# Antibody variants against a Spo0E family phosphatase

The target is an aspartyl-phosphate phosphatase of the Spo0E family, from Bacillales.

Target sequence, whose residues carry no prefix: MIGILINDMEQKEMQYLIKREMDEILFDLKDERIDHIVKRAMEERYKILFSLFKRVASPNDCLKYMRNSQCNEQKG

Starting Fv, numbered sequentially along its heavy (H:) and light (L:) chains: VH: QITLKESGPTLVKPTQTLTLTCTFSGFSVGGLFSIASWIRQPPGKALEWLALIMGGFYEVNNPSLKSRLTVTKDTSKNQVVLTMTNMDPVDTATYYCARLDAYPGFDYWGQGTLVTVSS VL: DIQMTQSPSSLSTSVGDRVTITCRASQGISKNLAWYQQKPGKAPKLLIYEASSLQSGVASRFSGSGSGTDFTFTISSLQPEDVATYFCQQLNNLPFTFGQGTKLEIK

Predicted starting complex, target first:
Amino acid sequence: MIGILINDMEQKEMQYLIKREMDEILFDLKDERIDHIVKRAMEERYKILFSLFKRVASPNDCLKYMRNSQCNEQKG
Amino acid sequence: QITLKESGPTLVKPTQTLTLTCTFSGFSVGGLFSIASWIRQPPGKALEWLALIMGGFYEVNNPSLKSRLTVTKDTSKNQVVLTMTNMDPVDTATYYCARLDAYPGFDYWGQGTLVTVSS
Amino acid sequence: DIQMTQSPSSLSTSVGDRVTITCRASQGISKNLAWYQQKPGKAPKLLIYEASSLQSGVASRFSGSGSGTDFTFTISSLQPEDVATYFCQQLNNLPFTFGQGTKLEIK
């Protein structure tokens, strides 16, 4: 277990960077040219990133991200 | 078609642990975008949200119930499981599972199961 | 926690009448509000989402309006099958919270 101390500005930046990376993974998962084994690895990486996100974001922020992701998936 | 069904005991003694299972049909609880939730309603009273699980890896509980709640999923059985410790007569209620959709609402509900907590 | 206050607690009116139920949030929730119908012994049924959007398969006599803290649910012409308890729910913040309900009866 590794702990770090971060300030409010660093926390907001971490939220932004993690969300951006998760969004890129979700976009790539839509690409039918990508092999199924690689997609499974992307999904595992997404779960790790979400686990990091929940450590720097509120439950409400996590819910908002998830709902935005659901909405973007349905809209295509 | 999407259906949800709660299963588990209907009578529990005080201090015991309640375990309820929600089985989904027509919808996978294993998806990255899935949100499943547990909600209860004491007889004649308002609905109370208990917990949700996002994508099967992030659980959020109602703070009013503190650490009494655990929600897990079993993707192989397409099930979500609620565990609630230290049951008390005030926990007597109908327990529902429900799906949260991106268009903000619980669009599919199970039929509910009444759980009575008494000596 | 965001408290949801619903009014009236019960209402008795006639078939064909216009029914209005209000819901007030203790803080701003934008349009993150849903309305449900619950008949005795049954699970709630989603009628309105995002304050004003009609759920698929729901009759057009049901409508909702509002934003922020004050919300209204309307049945334009009451039908016998509309006898039920109606609930609002905010979905803006965890924990999600419900109104206490409005029991609707026909005279």

All the structures and outcomes described here are computed predictions, and none comes from an experiment.

## CDR-H2, CDR-H3 and CDR-L3

The first mutant changes H:phenylalanine 57 to aspartate and H:aspartate 101 to asparagine, and computed binding goes up. In CDR-H2, H:Phe57 lies against Lys47 and Phe50, whereas the aspartate forms a salt bridge with Lys54. In CDR-H3, H:Asn101 gives up a hydrogen bond to Gln74 and only grazes Arg67 and Gln70, while H:Pro104 settles against Arg67. An acid plausibly suits the lysine-bearing patch, though either edit could be responsible. Both are carried forward in the incumbent, the best design so far.

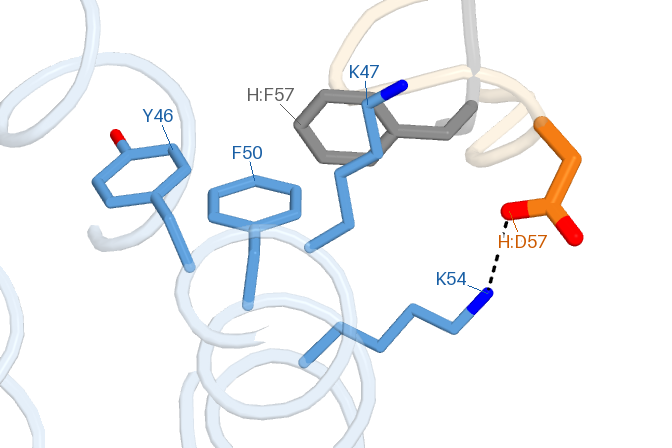
H:Phenylalanine 57 to aspartate, with the old side chain gray, the new one orange, and target residues Tyr46, Lys47, Phe50 and Lys54 blue. Only one of the repeated predictions is pictured each time, with dashes for its possible hydrogen bonds; the text goes by what most predictions agree on, which may be fewer bonds.

Changing H:tyrosine 58 and H:valine 60 both to threonine is predicted to impair binding severely. In the incumbent, H:Tyr58 covers Phe50, Lys54 and Cys62, and H:Val60 rests on Pro59. The mutant cannot be placed reliably, so it is only an inference that small, polar threonines cover this surface poorly.

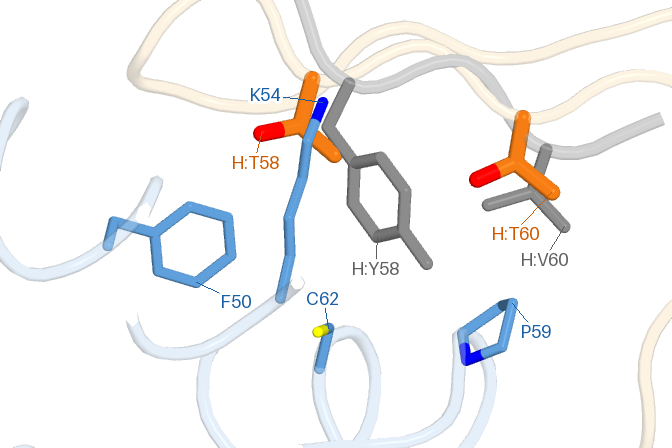
H:Tyrosine 58 and H:valine 60 to threonine, with Phe50, Lys54, Pro59 and Cys62.

In CDR-L3, L:leucine 91 to arginine with L:asparagine 92 to tyrosine is strongly disfavored by the calculation. The original residues merely brush Arg67 and Asn60, respectively, and the mutant yields no trustworthy complex. Repulsion between the new arginine and Arg67 is one possible cause.

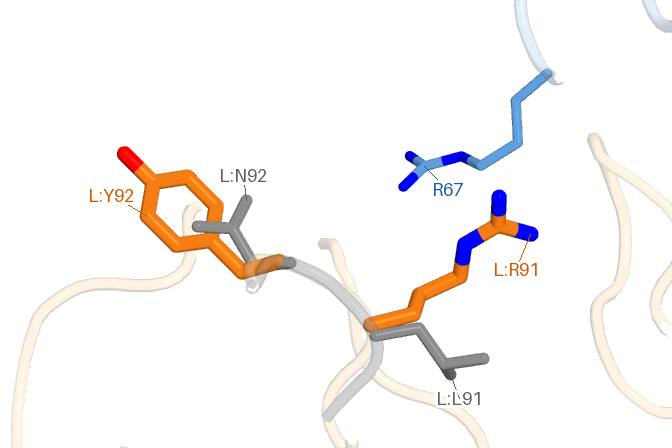
L:Leucine 91 to arginine and L:asparagine 92 to tyrosine near Arg67, overlaid on the incumbent's pose.

## The heavy-chain loops around Met66 and Arg67

Pairing H:phenylalanine 33 to histidine with H:proline 104 to tryptophan leaves computed binding about the same. H:Phe33, in CDR-H1, sits among Leu26, Ser69, Gln70 and Glu73. The histidine contacts Leu26 and Met66 and hydrogen-bonds to Tyr46 and Ser69, while the tryptophan keeps the proline's contact with Arg67 and adds Leu63. The new hydrogen bonds may only repay the cost of taking polar groups out of water. Neither edit is kept.

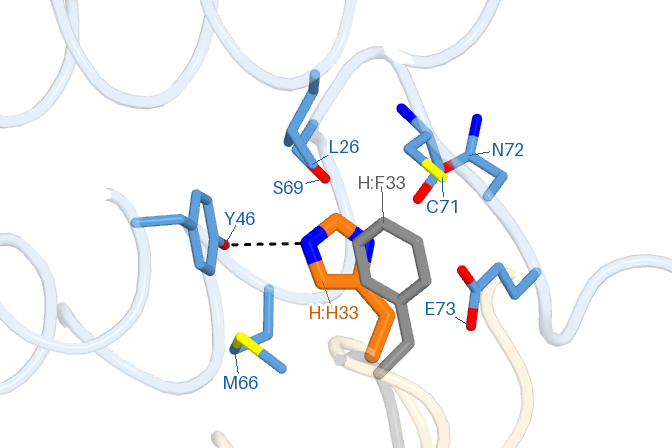
H:Phenylalanine 33 to histidine, among Leu26, Tyr46, Met66, Ser69 and Glu73.

Together, H:methionine 54 to phenylalanine and H:tyrosine 103 to aspartate are expected to reduce affinity. The phenylalanine retains the methionine's contacts with Cys62, Leu63 and Met66 and also reaches Phe50. H:Tyr103 only skims Gln74, and the aspartate finds no lasting partner. The contacts do not explain the loss, although a rigid ring may fit less comfortably than a flexible methionine.

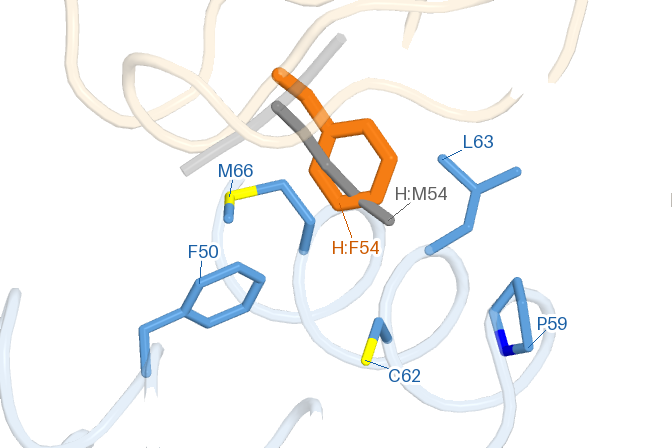
H:Methionine 54 to phenylalanine, with Phe50, Cys62, Leu63 and Met66.

The combination of H:phenylalanine 33 to leucine and H:glycine 56 to valine is predicted to improve binding. Leucine keeps the ring's partners and adds Met66, and its backbone hydrogen-bonds to Gln70. In CDR-H2, valine leans on Lys47 where glycine has no stable contact. A hydrogen bond from L:Asn32 to Arg67 is lost, perhaps outweighed by better nonpolar packing at one or both edited sites. This mutant becomes the incumbent.

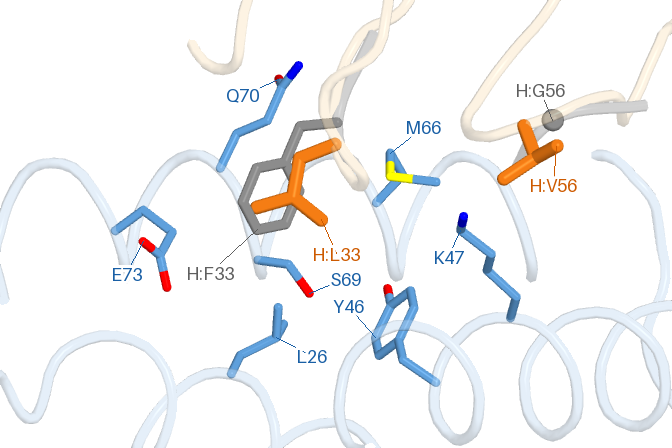
H:Phenylalanine 33 to leucine and H:glycine 56 to valine, with Leu26, Lys47, Met66 and Gln70.

With the single edit H:proline 104 to isoleucine, computed binding goes up sharply. The proline lies against Arg67, yet the isoleucine hardly reaches the target, just grazing Gln74, so its own contacts cannot account for the gain. Its neighbors rearrange: H:Ala102 trades packing against Gln70 for Met66, and H:Asn101 takes up Gln70. Farther away, H:Leu32 gains Glu43 and H:Met54 leaves Leu63 and Met66. Removing proline's backbone constraint may let CDR-H3 seat itself better. The edit joins the incumbent.

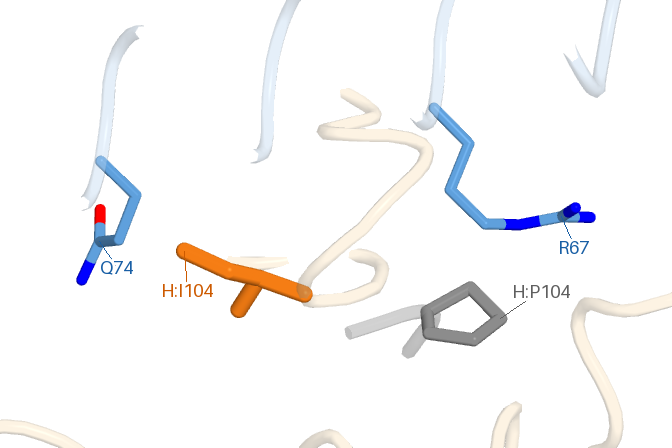
H:Proline 104 to isoleucine, with Arg67 and Gln74.

The calculation disfavors H:isoleucine 35 to methionine combined with H:tyrosine 58 to valine. Either side chain at H:35, in CDR-H1, meets Met66. The valine still touches Phe50 and Lys54 but falls short of Cys62, and L:Asn93 comes away from Asn60. Loss of the broad aromatic face is a plausible cause, though the edits are not separated.

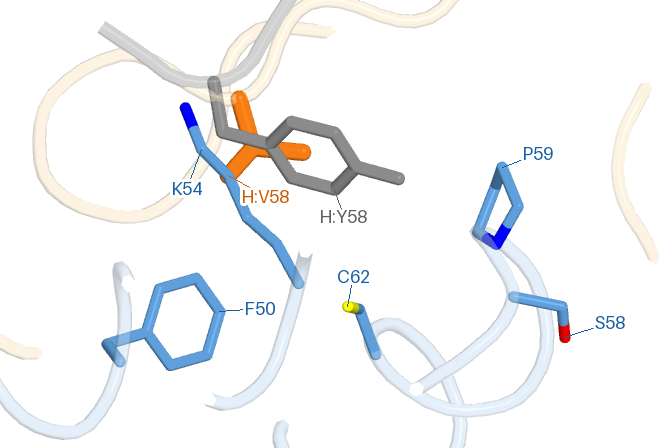
H:Tyrosine 58 to valine, with Phe50, Lys54, Pro59 and Cys62.

Predicted binding is essentially unchanged by H:isoleucine 35 to valine with L:asparagine 32 to glutamate. H:35 switches from Met66 to Leu63, and the glutamate in CDR-L1 engages Arg67 less than the asparagine does, despite its complementary charge. H:Leu52 and H:Met54 gain packing around Leu63 while H:Asn101 and H:Ala102 lose some, and these shifts may cancel. The incumbent stays.

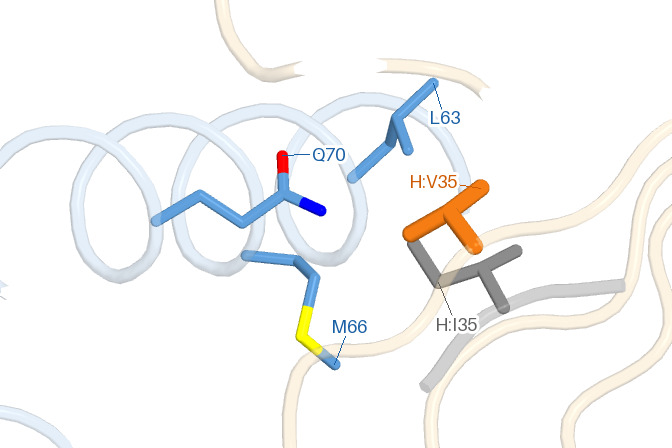
H:Isoleucine 35 to valine, with Leu63, Met66 and Gln70.

## The CDR-H3 tip and its neighboring loops

On its own, H:tyrosine 103 to arginine is predicted to impair binding. In the incumbent, the tyrosine now lies across Arg67, Cys71 and Gln74. Arginine keeps the first two contacts and hydrogen-bonds to Gln74, but it brings a positive charge beside Arg67, which probably suits the site less than a neutral ring.

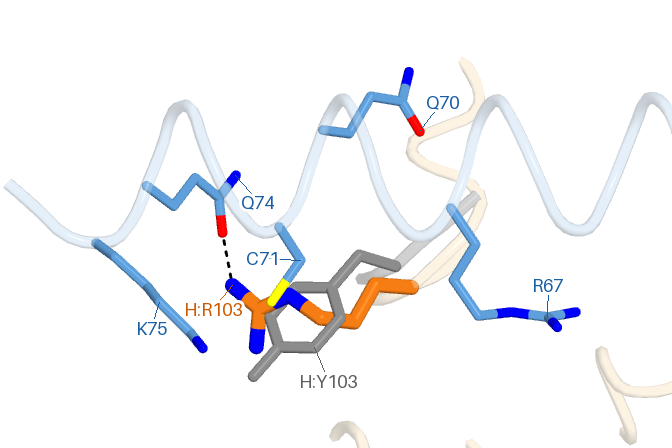
H:Tyrosine 103 to arginine, with Arg67, Cys71, Gln74 and Lys75.

For H:alanine 102 to glutamate with L:asparagine 93 to leucine, computed binding goes down. The alanine tucks against Met66 and Arg67 while its backbone hydrogen-bonds to Arg67 and Gln70. Glutamate preserves those bonds but lies along Gln70, Cys71 and Gln74, as though too long for the alanine's niche. H:Leu32 and H:Asn101 lose contacts as H:Leu52 and H:Met54 gain them. Either residue at L:93 touches Asn60, but that edit may still contribute.

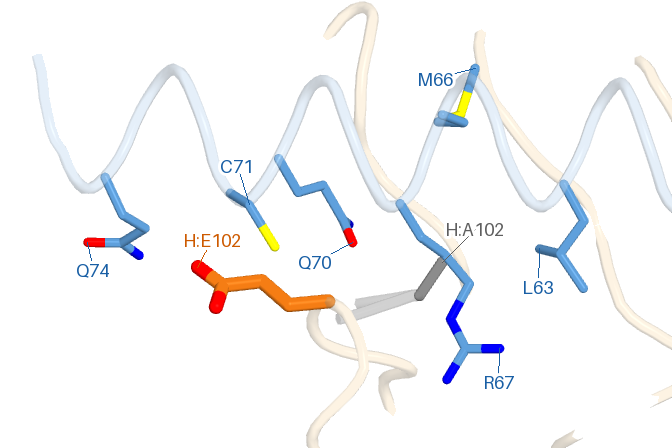
H:Alanine 102 to glutamate, with Met66, Arg67, Gln70, Cys71 and Gln74.

H:Methionine 54 to phenylalanine and H:tyrosine 103 to aspartate, now made in the present incumbent, are again expected to reduce affinity. H:54 keeps Phe50 and exchanges Cys62 for Met66, while H:103 keeps Arg67 but loses Cys71 and Gln74. H:Ile35 and H:Tyr58 pick up contacts, and H:Leu33, H:Val60 and H:Asn101 shed some. Any attraction between the aspartate and Arg67 seems too little to compensate.

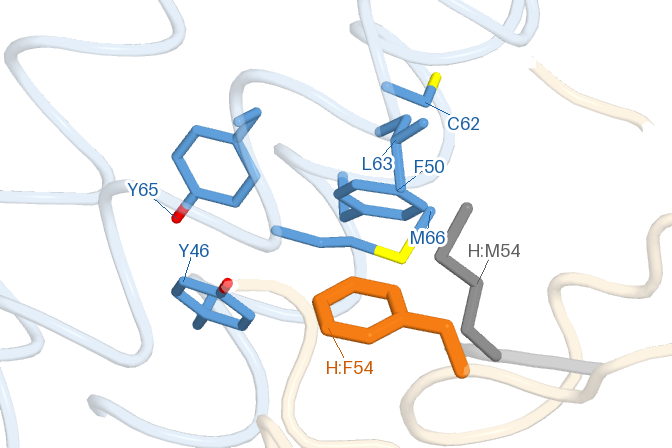
H:Methionine 54 to phenylalanine, among Tyr46, Phe50, Cys62 and Met66.

When H:alanine 102 to lysine accompanies H:isoleucine 104 to threonine, computed binding drops steeply. There is no dependable structure to inspect. A long cation would plausibly fit badly where the alanine nestles against Met66 and Arg67, but replacing H:Ile104 may also matter, slight as its contact with Gln74 is.

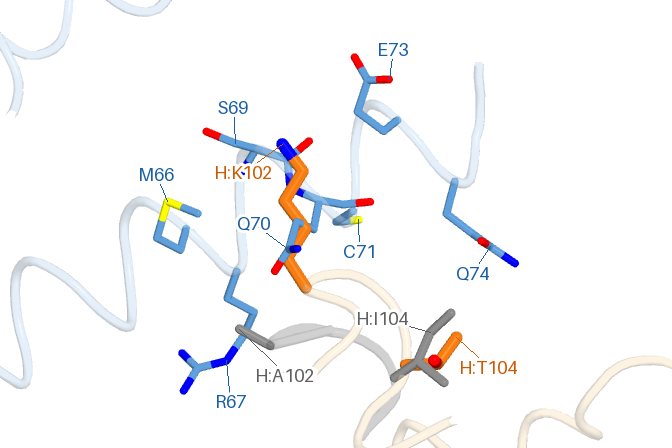
H:Alanine 102 to lysine and H:isoleucine 104 to threonine, overlaid on the incumbent's pose with Met66, Arg67, Gln70 and Gln74.

H:Alanine 102 to arginine, made alone, is heavily disfavored by the calculation. The backbone hydrogen bonds survive, but the side chain abandons Met66 and Arg67 for Gln70, Cys71 and Gln74, hydrogen-bonding to the last. H:Asn101 loses Gln70, and H:Met54 shifts from Phe50 to Met66. Since glutamate is redirected in much the same way, size looks like the shared problem, with positive charge near Arg67 perhaps adding to it.

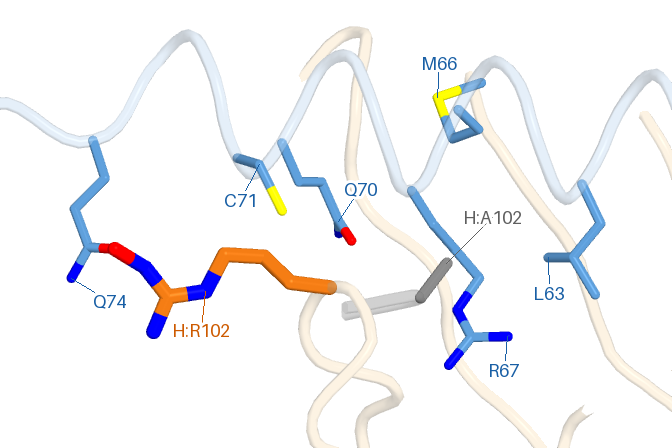
H:Alanine 102 to arginine, with Met66, Arg67, Gln70, Cys71 and Gln74.

## From the Phe50 patch across to Arg67

Changing H:tyrosine 58 to phenylalanine makes no appreciable difference to predicted affinity. The ring still covers Phe50, Lys54 and Cys62 and now touches Pro59, which suggests that the hydroxyl is dispensable. The incumbent keeps its tyrosine.

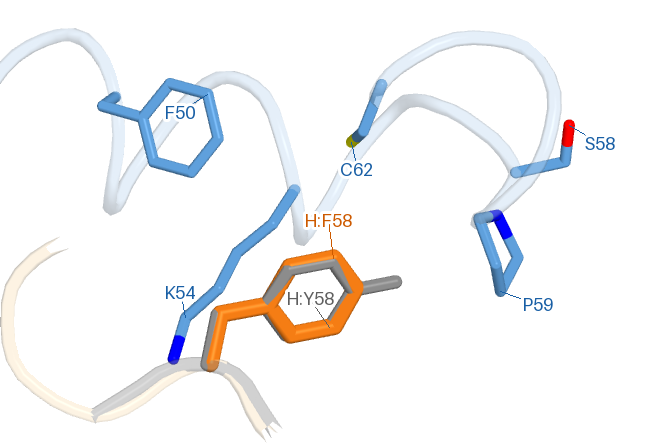
H:Tyrosine 58 to phenylalanine, with Phe50, Lys54, Pro59 and Cys62.

L:Asparagine 92 to tyrosine, by itself, is about neutral in the calculation and is not kept. The backbone hydrogen bond to Arg67 disappears, and the tyrosine makes no persistent contact. Packing shifts from H:Asn101 and H:Ala102 toward H:Leu52 and H:Met54. This tolerance points to L:Arg91 as the likelier trouble in the earlier CDR-L3 pair, although the background has since changed.

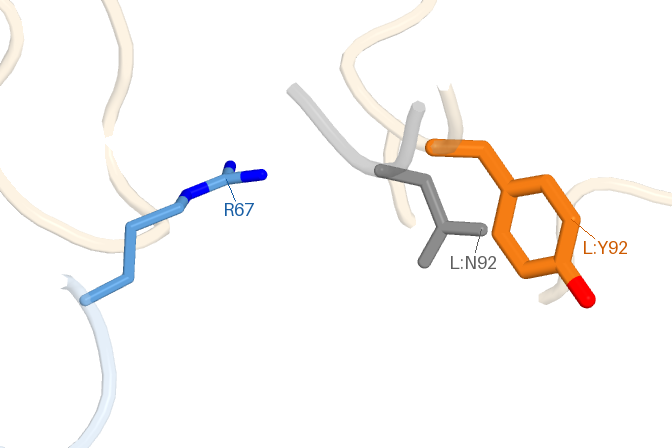
L:Asparagine 92 to tyrosine, with Arg67.

A mutant carrying H:tyrosine 58 to leucine and H:alanine 102 to serine is predicted to impair binding. Leucine reaches the same residues as tyrosine. Serine keeps the backbone bonds and adds hydrogen bonds to Gln70 and the Arg67 main chain, but gives up Met66. Elsewhere, H:Met54 loses Phe50 and L:Asn93 loses Asn60. The extra polar bonds apparently do not offset the loss of the ring, of the alanine's nonpolar fit, or of both.

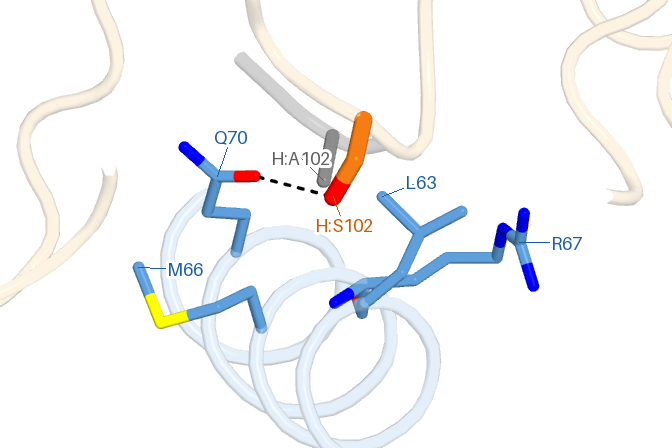
H:Alanine 102 to serine, with Leu63, Met66, Arg67 and Gln70.

H:Valine 60 to isoleucine with H:leucine 100 to glutamine is expected to reduce affinity greatly. H:Val60 rests on Pro59, H:Leu100 in CDR-H3 scarcely meets Gln70, and the mutant has no reliably modelled pose. Crowding at Pro59 or a polar residue unsettling CDR-H3 could be responsible, but the contacts cannot decide.

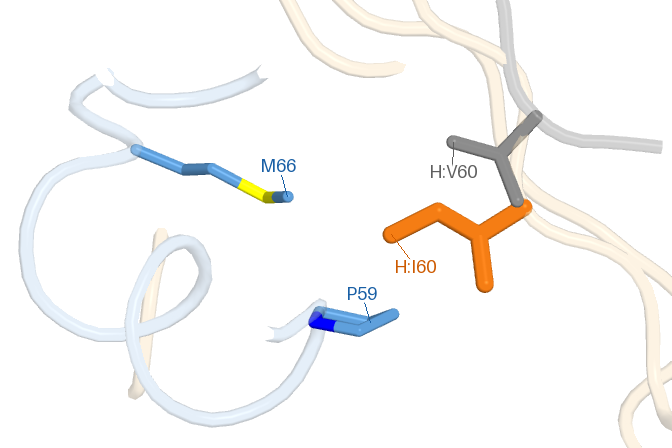
H:Valine 60 to isoleucine, with Pro59 and Met66.

## The interface as a whole

The best design differs from the start by H:Leu33, H:Val56, H:Asp57, H:Asn101 and H:Ile104. Its computed binding is far better, and its interface is predicted with confidence.

Its sequence: VH: QITLKESGPTLVKPTQTLTLTCTFSGFSVGGLLSIASWIRQPPGKALEWLALIMGVDYEVNNPSLKSRLTVTKDTSKNQVVLTMTNMDPVDTATYYCARLNAYIGFDYWGQGTLVTVSS VL: DIQMTQSPSSLSTSVGDRVTITCRASQGISKNLAWYQQKPGKAPKLLIYEASSLQSGVASRFSGSGSGTDFTFTISSLQPEDVATYFCQQLNNLPFTFGQGTKLEIK

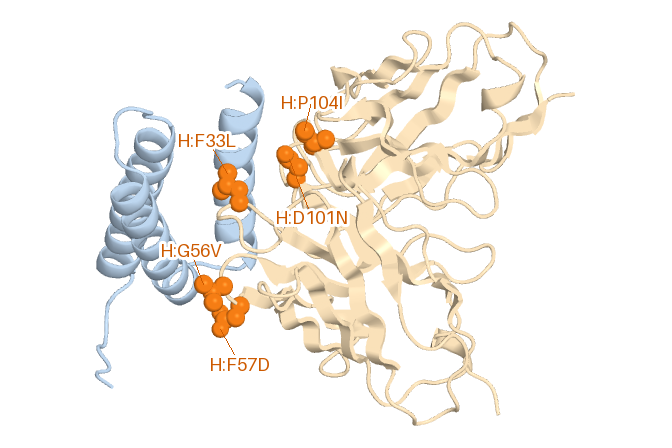
The final complex, with the target pale blue, the binder pale orange and the side chains that differ from the start as orange spheres.

The predictions favor a binder that holds Arg67 and Gln70 through backbone hydrogen bonds, here from H:Leu33, H:Ala102, L:Leu91 and L:Asn92, with nonpolar packing around them. In CDR-H3 they prefer a small alanine at H:102, tyrosine over a charged residue at H:103, and isoleucine over proline at H:104, probably for the sake of loop shape.

On the Phe50 side they favor an aromatic ring at H:58, either tyrosine or phenylalanine, with H:Met54 and H:Val60 retained. An acid at H:57 facing Lys54, valine at H:56 against Lys47, leucine at H:33 and asparagine at H:101 all belong to favored pairs, so their separate worth is unknown. L:Leu94 and L:Phe96, never varied, supply nonpolar cover for Leu63.

The clearest things to avoid are arginine at H:102 or H:103. Paired edits also argue against other long side chains at H:102, arginine at L:91, nonaromatic residues at H:58, and H:Ile60 combined with H:Gln100. Added hydrogen bonds do not by themselves raise predicted affinity for this target, which appears to depend more on how closely the loops fit its helices.